# Antibody Fv edits against Arabidopsis LOB domain-containing protein 39

The target was the LOB domain of LOB domain-containing protein 39 from Arabidopsis thaliana.

Target sequence: MSCNGCRVLRKGCSETCILRPCLQWIESAESQGHATVFVAKFFGRAGLMSFISSVPELQRPALFQSLLFEACGRTVNPVNGAVGMLWTRNWHVCQAAVETVLRGGTL

Starting Fv, numbered sequentially along each chain: VH: QVQLQESGAGLVKPSETLSLTCGVAGGSIYLAIDSWIRQPPGKGLEWIGEIDFMGRTSYNPSLKSRVTISVDTSKSQFSLKLSSVTAADTAVYYCARIDYLSEPPEAFAYWGQGTLVTVSS VL: DIQMTQSPSILSASVGDRVTITCRASQSGNLIIAWYQQKPGKAPTLVIYDATNLYSGVPSRFSGTESGTEFTLTISSLQPDDFATYYCQQRRGFRLTFGQGTKLEIK

The predicted pose of the binder on its target:
Amino acid sequence: MSCNGCRVLRKGCSETCILRPCLQWIESAESQGHATVFVAKFFGRAGLMSFISSVPELQRPALFQSLLFEACGRTVNPVNGAVGMLWTRNWHVCQAAVETVLRGGTL
Amino acid sequence: QVQLQESGAGLVKPSETLSLTCGVAGGSIYLAIDSWIRQPPGKGLEWIGEIDFMGRTSYNPSLKSRVTISVDTSKSQFSLKLSSVTAADTAVYYCARIDYLSEPPEAFAYWGQGTLVTVSS
Amino acid sequence: DIQMTQSPSILSASVGDRVTITCRASQSGNLIIAWYQQKPGKAPTLVIYDATNLYSGVPSRFSGTESGTEFTLTISSLQPDDFATYYCQQRRGFRLTFGQGTKLEIK
């Protein structure tokens, strides 16, 4: 059965899927789909898959989480991004943006 | 537990390039911002610069012309190169980490043990 | 860049004393302040983050304050384990500097 990420991207998925492990830290199937659509929209589908495939399997969940935070941060604050929001005491805004995306909301 | 370990040559000749690597164990190179910090013997701490997983760097202006920090995500490592070294660059070199999901993002909770690099003929 | 002037450079004190170490920033702003303890031959360890928050596992006799451009680290009743060198650190945006350090010595 295709993982929730591959299903929302309308692509095939096998037991060797590199995207499925990236999503396991997200409890809800719906939120896994929401996160995947948002990240793929921001970086492009090819860009997302390139990022994931370029790192060891054990690191892929943390990479995806970093990409989600970066995409949210750059959407909310294009000048500072996620890391700049850390340094300007606005991390809570970035965290709230991530929660909004996970529940299917709009930024 | 995240563990950081510095490695590289402990002796570098004047005018050459100092090169160090920090290995990241027990955690991920992602969700973090990693720095190099040095301390000349008997003196204070000096921040050299930082890098994130996207390769974005920020450097101490006084060192910027001689410093390159890089990340190798496939090896979970980040590296320091400091060119044109002199005796003034003799110091203990630390790698340090801000882990912004599991630790207070405002400070370095994780430090390597440090490695002494001596610049001498 | 913001300079951090740490005082005193050397502080002599006895067990049981109340001691205060001060860092003053050259400019005001959204400064992220931390304090570190370092013992000879060891890496620094985090004491206070964000000017006033005690790091996990640090004894409650340590405290930090913030007033304008002046930041303090206070040890309410000095213990033998507290003799060390202390550094303040500031961050504003993508730039970071340390104070020059305070060596806390036994009197």
């Amino acid at each position: 059965m295709s993982c929730n990420g591959c299903r929302v991207l309308r692509k095939g998925c096998s037991e060797t899927c590199i995207l499925r492990p990236c999503l396991q830290w997200i409890e809800s199937a719906e939120s896994q789909g929401h996160a995947t659509v948002f990240v793929a929209k921001f970086f492009g589908r090819a860009g997302l898959m390139s990022f994931i495939s370029s790192v060891p399997e054990l690191q892929r969940p943390a990479l995806f989480q970093s990409l989600l935070f970066e995409a949210c941060g750059r959407t909310v604050n294009p000048v500072n991004g996620a890391v700049g929001m850390l340094w300007t005491r606005n991390w809570h805004v970035c965290q709230a943006a991530v929660e909004t995306v996970l529940r299917g909301g709009t930024l | 537990q995240v563990q950081l370990q510095e490695s590289g040559a402990g002796l570098v000749k004047p005018s050459e390039t100092l090169s160090l690597t920090c290995g990241v164990a027990g955690g991920s190179i992602y969700l973090a911002i990693d720095s190099w910090i040095r301390q000349p013997p008997g003196k204070g701490l000096e921040w050299i610069g930082e890098i994130d997983f996207m390769g974005r760097t920020s450097y101490n202006p006084s060192l910027k012309s001689r410093v390159t920090i890089s990340v190798d995500t496939s090896k979970s490592q980040f590296s320091l190169k400091l060119s044109s070294v002199t005796a003034a660059d003799t110091a203990v070199y630390y790698c340090a980490r801000i882990d912004y999901l599991s630790e207070p993002p405002e400070a370095f909770a994780y430090w390597g043990q440090g490695t002494l690099v001596t610049v001498s003929s | 860049d913001i300079q951090m002037t740490q005082s005193p450079s050397i502080l002599s004190a006895s067990v049981g004393d109340r001691v205060t170490i001060t860092c003053r920033a050259s400019q005001s702003g959204n400064l992220i302040i931390a304090w570190y303890q370092q013992k000879p031959g060891k890496a620094p360890t985090l004491v206070i983050y964000d000017a006033t928050n005690l790091y996990s596992g640090v004894p409650s006799r340590f405290s930090g304050t913030e007033s304008g451009t002046e930041f303090t680290l206070t040890i309410s009743s000095l213990q033998p384990d507290d003799f060390a060198t202390y550094y303040c650190q500031q961050r504003r945006g993508f730039r970071l500097t340390f104070g020059q350090g305070t060596k806390l010595e036994i009197k």

All structures and binding changes were computed rather than measured, and came from a model's prediction of each variant's interface.

## Tryptophan in place of heavy-chain Ile98, tyrosine in place of light-chain Ile32

These edits weakened the modelled interaction, so the starting design remained the reference. Heavy-chain Trp98 still met target Trp87, but light-chain Tyr32 lost isoleucine's packing against target Trp87 and Arg89. The two rings may have been too bulky there.

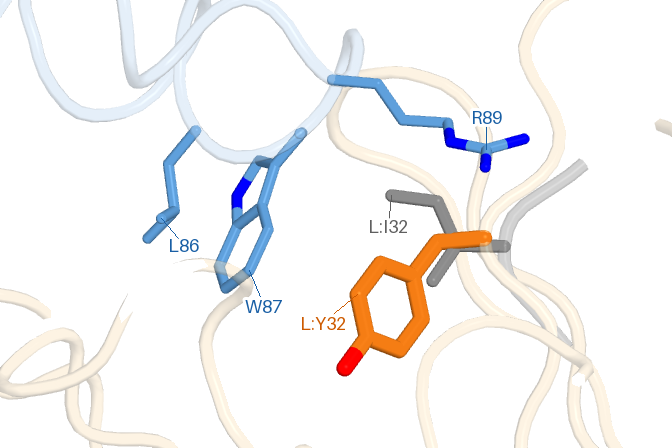
Tyrosine (orange) in place of light-chain Ile32 (gray), with target Leu86, Trp87 and Arg89 in blue. These views use one predicted model apiece and draw its polar contacts as dashes; the text counts only contacts that most of the models share.

## Leucine in place of heavy-chain Ile98

Leucine alone made binding less likely, by the model, and was dropped. It lay against target Trp87 as isoleucine had, while a backbone hydrogen bond to target Ser66 shifted from heavy-chain Leu31 to Tyr30. Isoleucine's branching may fit better, though the contacts gave no clear explanation.

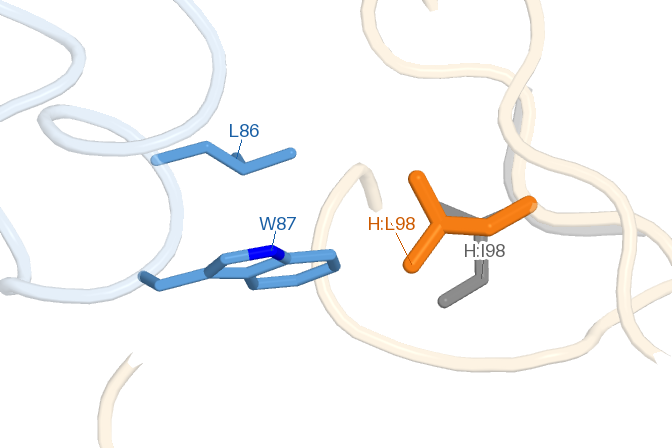
Leucine in place of heavy-chain Ile98, with target Leu86 and Trp87.

## Serine in place of heavy-chain Phe53, glutamine in place of heavy-chain Leu101

This candidate was expected to be a slightly stronger binder and became the reference. Serine only grazed target Ser66, where phenylalanine had covered Leu63, Ser66 and Leu67. Glutamine kept leucine's packing with target Phe69 but not Gln65. Heavy-chain Met54 newly reached target Leu67 and Glu70, possibly offsetting those losses.

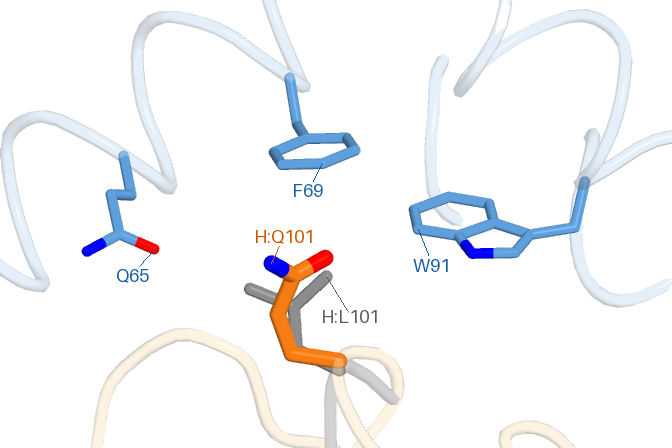
Glutamine in place of heavy-chain Leu101, with target Gln65, Phe69 and Trp91.

## Histidine in place of heavy-chain Tyr30, phenylalanine in place of heavy-chain Ser53

The modelled interaction got weaker, and neither edit was kept. Histidine hydrogen-bonded to target Gln59 but lost tyrosine's packing against Ser66, while phenylalanine met target Ser66 and Val83. The smaller, more polar histidine may have suited target Ala62 and Leu63 less well.

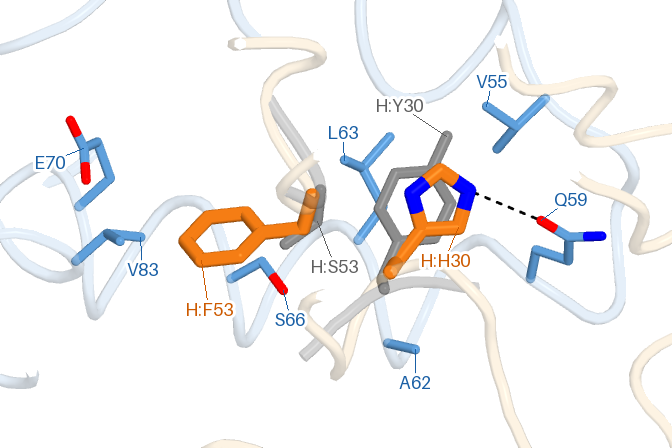
Histidine and phenylalanine in place of heavy-chain Tyr30 and Ser53, with target Gln59, Leu63, Ser66 and Val83.

## Valine in place of heavy-chain Ile33

With valine, the Fv was more likely to bind, by the model, and became the reference. The shorter side chain retained target Val83 and Trp87, although heavy-chain Arg56 lost its salt bridge to target Glu70. No new contact explained the gain; valine may simply have fitted more easily.

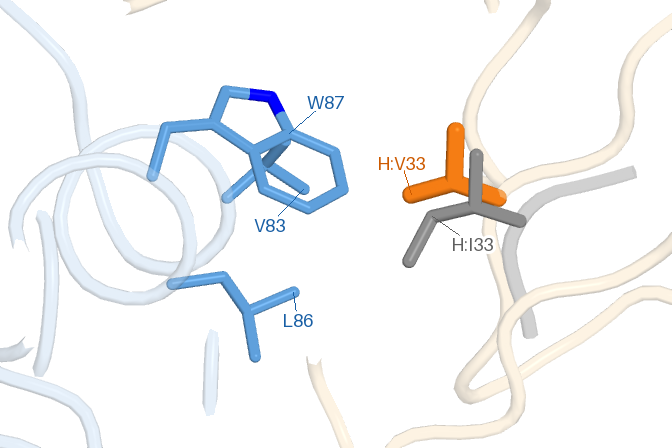
Valine in place of heavy-chain Ile33, with target Val83, Leu86 and Trp87.

## Aspartate in place of heavy-chain Ile29, phenylalanine in place of heavy-chain Met54

A weaker binder was predicted, and the reference stood. Aspartate, like isoleucine, hardly reached target Gln59, but heavy-chain Ser28 and Ser76 lost their hydrogen bonds to that residue. Phenylalanine added target Ser66 to methionine's contacts with Leu67 and Glu70. Either edit could have been responsible.

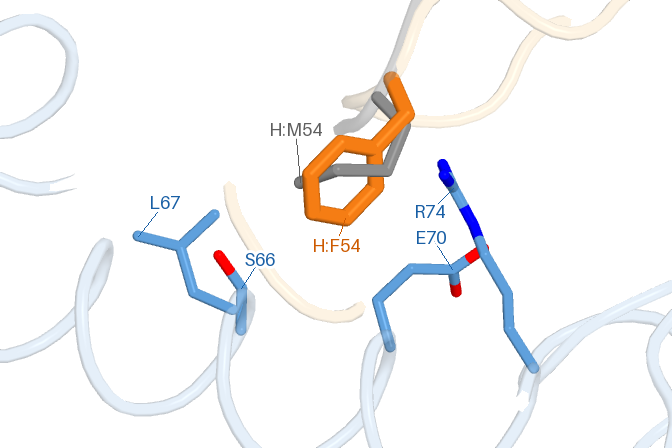
Phenylalanine in place of heavy-chain Met54, with target Ser66, Leu67, Glu70 and Arg74.

## Phenylalanine in place of heavy-chain Tyr30, arginine in place of heavy-chain Pro105

Together these strengthened the modelled interaction, and both were carried forward. Phenylalanine kept target Ala62, Leu63 and Ser66 and added Val55, a largely nonpolar patch that may favor a ring without a hydroxyl. Arginine's long side chain spanned target Leu86 and Trp91, whereas proline had reached only Trp91.

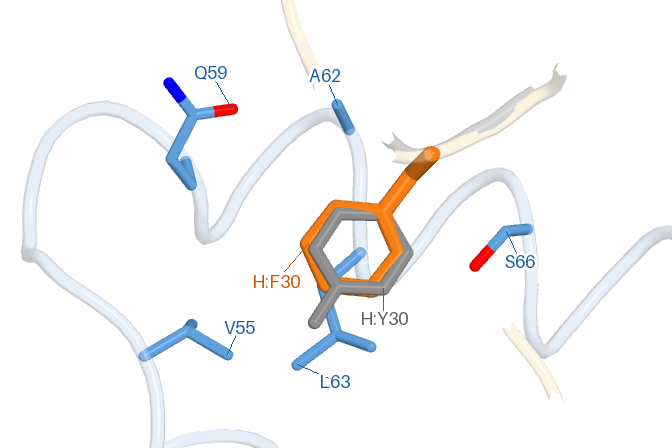
Phenylalanine in place of heavy-chain Tyr30, with target Val55, Ala62, Leu63 and Ser66.

## Phenylalanine in place of heavy-chain Met54, proline in place of heavy-chain Arg105

By the model, this candidate was less likely to bind, and it was set aside. Phenylalanine matched methionine's contacts with target Leu67 and Glu70, but proline lost arginine's hold on target Leu86 and Trp91. That loss plausibly contributed.

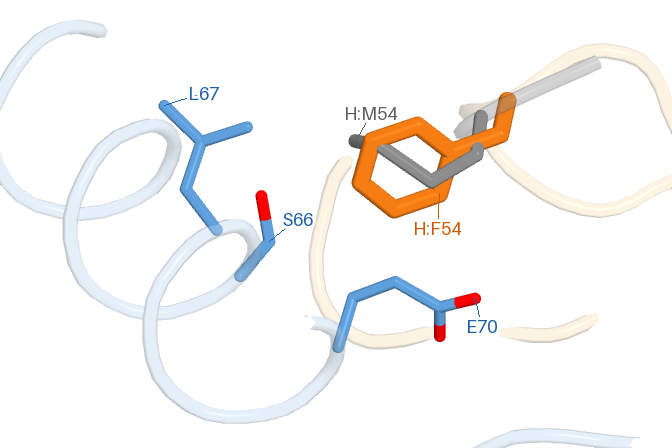
Phenylalanine in place of heavy-chain Met54, with target Ser66, Leu67 and Glu70.

## Phenylalanine in place of heavy-chain Val33, tyrosine in place of heavy-chain Met54

The modelled interaction became far weaker, leaving the reference unchanged. Phenylalanine retained target Val83 and Trp87, and tyrosine added hydrogen bonds to target Ser66 and the Leu67 backbone. However, heavy-chain Asp52 lost contact with target Val83. Crowding by the larger rings may have outweighed the new bonds.

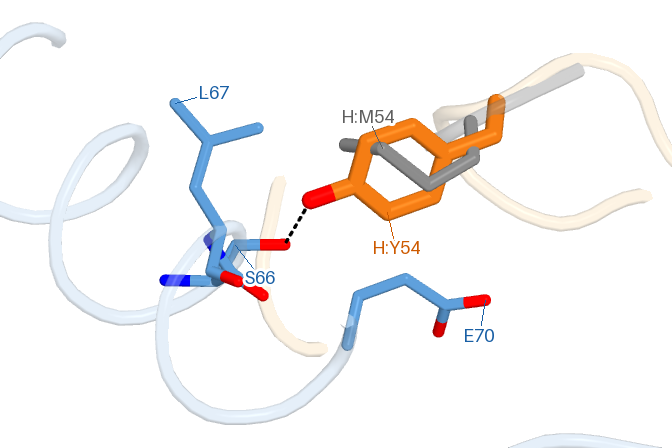
Tyrosine in place of heavy-chain Met54, with target Ser66, Leu67 and Glu70.

## Tyrosine in place of heavy-chain Arg56, leucine in place of light-chain Phe94

This pair was expected to give a much weaker binder and was discarded. Tyrosine lost arginine's hydrogen bonds to target Asn80. Leucine only brushed target Asn80 and Trp87, where phenylalanine had lain across Asn80, Val83, Gly84 and Trp87. Both edits thus stripped contacts from one region, a likely reason for the large drop.

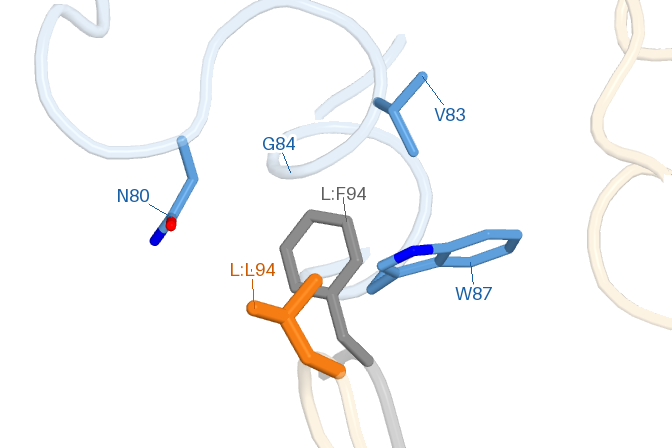
Leucine in place of light-chain Phe94, with target Asn80, Val83, Gly84 and Trp87.

## Phenylalanine in place of heavy-chain Ser53, isoleucine in place of heavy-chain Tyr100

Binding became slightly more likely, by the model, and both edits entered the reference. Phenylalanine rested against target Ser66 and Val83, where serine had offered little. Isoleucine preserved tyrosine's contacts with target Leu86 and Trp91, suggesting that no ring was needed there. Heavy-chain Leu31 also gained a backbone hydrogen bond to target Ser66.

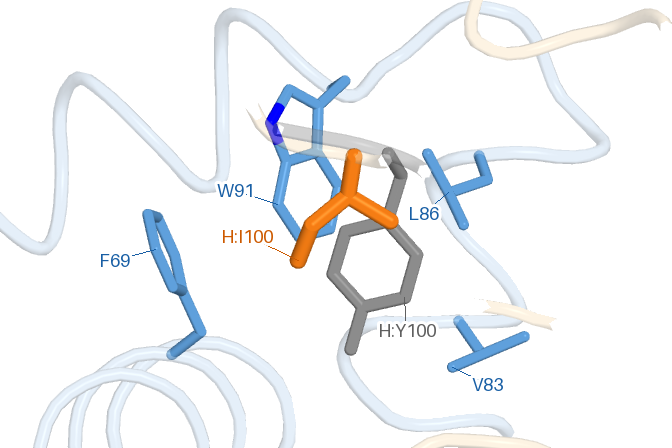
Isoleucine in place of heavy-chain Tyr100, with target Phe69, Val83, Leu86 and Trp91.

## Leucine in place of heavy-chain Gln101, serine in place of heavy-chain Ala109

Predicted binding was essentially unchanged, and the reference stayed. Leucine packed against target Phe69, whereas glutamine had only skimmed Gln65, but heavy-chain Val33 lost target Val83, perhaps cancelling the gain. Neither residue at heavy-chain position 109 engaged the target steadily.

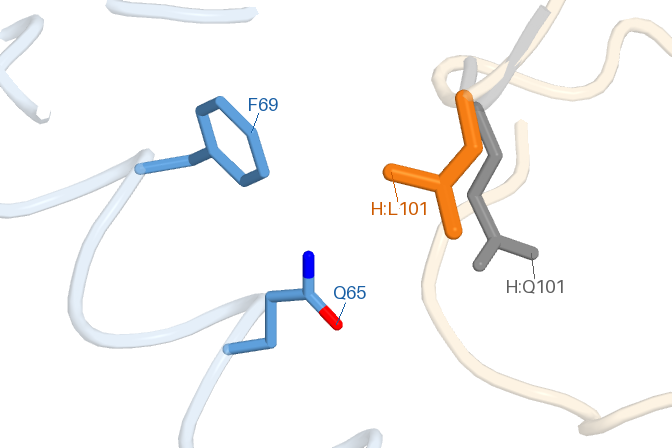
Leucine in place of heavy-chain Gln101, with target Gln65 and Phe69.

## Arginine in place of heavy-chain Met54, glutamate in place of light-chain Asn30

These charged residues weakened the modelled interaction and were not retained. Arginine formed a salt bridge with target Glu70, but gave up methionine's packing against target Leu67 and sat near target Arg74, where repulsion may have offset the bridge. Glutamate, like asparagine, remained marginal beside target Arg89.

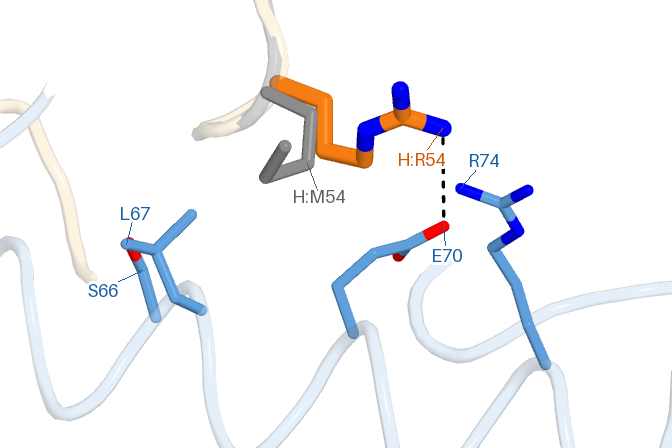
Arginine in place of heavy-chain Met54, with target Leu67, Glu70 and Arg74.

## Phenylalanine in place of heavy-chain Met54, isoleucine in place of light-chain Arg95

The candidate was expected to bind more weakly and was dropped. Phenylalanine kept target Leu67 and Glu70 and added Phe43 and Ser66. Light-chain position 95 had no stable target contact before or after. This suggested that flexible methionine fitted better than a rigid ring, although an indirect light-chain effect remained possible.

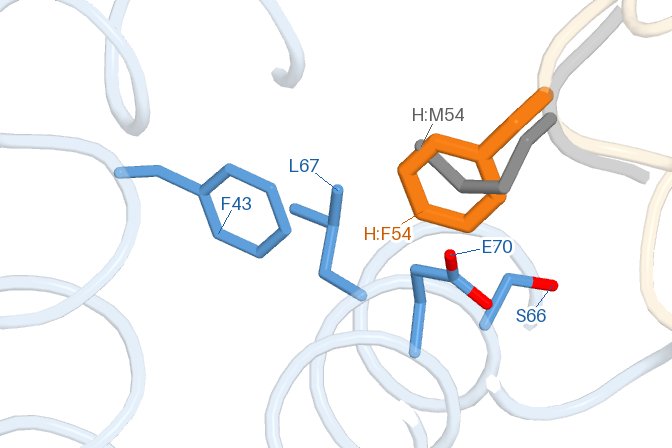
Phenylalanine in place of heavy-chain Met54, with target Phe43, Ser66, Leu67 and Glu70.

## Leucine in place of heavy-chain Phe53, tyrosine in place of light-chain Arg92

The model found this candidate about as likely to bind as the reference, which was retained. Leucine reproduced phenylalanine's contacts with target Ser66 and Val83, so either hydrophobic side chain seemed adequate. Light-chain position 92 made no lasting target contact in either form.

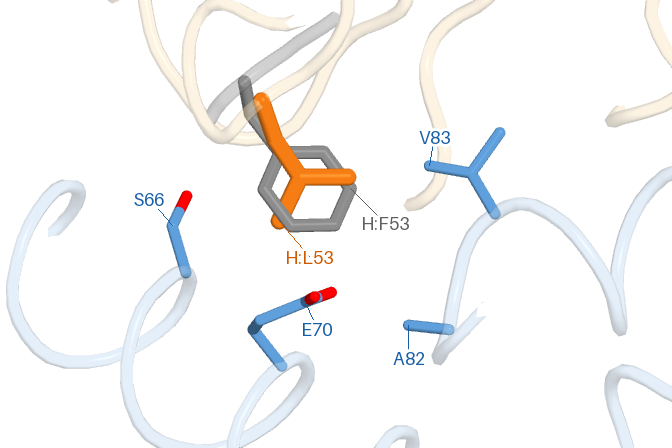
Leucine in place of heavy-chain Phe53, with target Ser66, Glu70, Ala82 and Val83.

## Leucine in place of heavy-chain Met54, isoleucine in place of light-chain Phe94

The modelled interaction weakened, and neither edit was adopted. Leucine held target Glu70 but lost Leu67. Isoleucine lost target Asn80 and Gly84 and scarcely reached Trp87. As with leucine earlier at light-chain position 94, a branched side chain seemed unable to replace the flat ring.

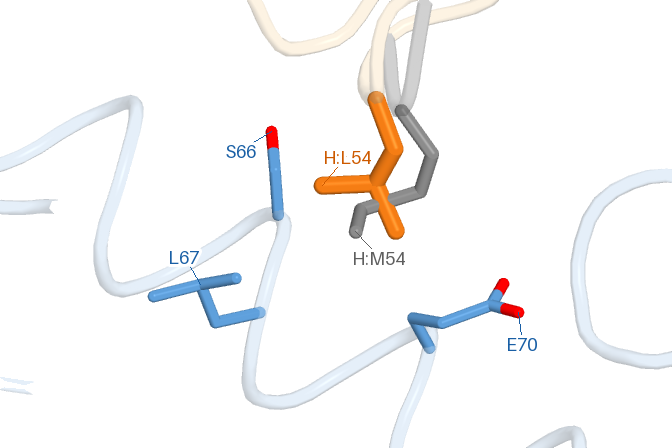
Leucine in place of heavy-chain Met54, with target Ser66, Leu67 and Glu70.

## Histidine in place of heavy-chain Phe30, leucine in place of heavy-chain Ile100

These edits made binding less likely, by the model, and the reference held. Histidine hydrogen-bonded to target Gln59 but lost packing against Val55 and Gln59, while leucine kept target Leu86 and Trp91. Both candidates with heavy-chain His30 had thus fared worse, hinting at a preference for a more hydrophobic ring, though neither isolated that edit.

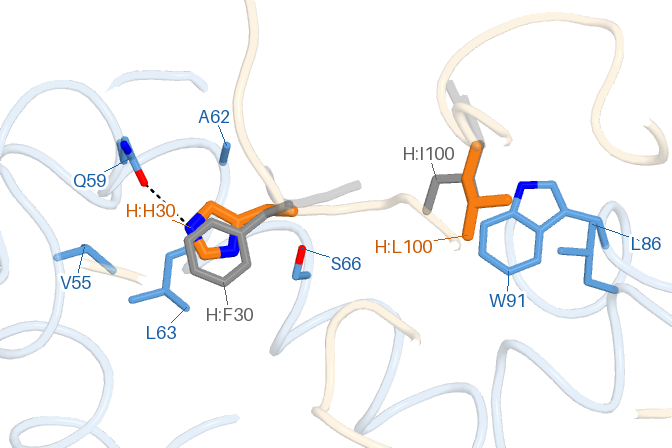
Histidine and leucine in place of heavy-chain Phe30 and Ile100, with target Val55, Gln59, Leu86 and Trp91.

## The final design and what the predictions favored

The best design was the candidate that introduced heavy-chain Ile100, and it was expected to be a far stronger binder than the start, with a confidently predicted interface. Its heavy chain carried the new Phe30, Val33, Ile100, Gln101 and Arg105, with Phe53 restored. The light chain was unchanged.

Final Fv: VH: QVQLQESGAGLVKPSETLSLTCGVAGGSIFLAVDSWIRQPPGKGLEWIGEIDFMGRTSYNPSLKSRVTISVDTSKSQFSLKLSSVTAADTAVYYCARIDIQSEPREAFAYWGQGTLVTVSS VL: DIQMTQSPSILSASVGDRVTITCRASQSGNLIIAWYQQKPGKAPTLVIYDATNLYSGVPSRFSGTESGTEFTLTISSLQPDDFATYYCQQRRGFRLTFGQGTKLEIK

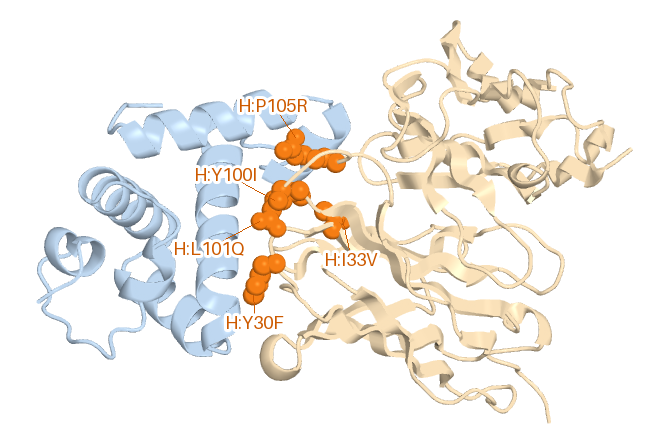
The final complex, with the target pale blue, the binder pale orange and side chains differing from the start as orange spheres.

The predictions favored closely fitted, mostly hydrophobic packing on the target's helices. Along target Val55 to Glu70, this meant heavy-chain Phe30 and Leu31, phenylalanine or leucine at heavy-chain position 53, and the flexible heavy-chain Met54. Around target Trp87, it meant compact heavy-chain Val33 and Ile98, light-chain Ile32 and the aromatic light-chain Phe94. Heavy-chain Ile100 and the long Arg105 covered target Leu86 and Trp91, while light-chain Asp50 supplied a salt bridge to target Arg89.

The predictions disfavored added aromatic bulk around target Trp87, loss of the light-chain Phe94 ring, histidine at heavy-chain position 30 and every tested replacement of heavy-chain Met54. Those lessons came from paired edits; only the preferences for valine over isoleucine at heavy-chain position 33 and isoleucine over leucine at heavy-chain position 98 were isolated.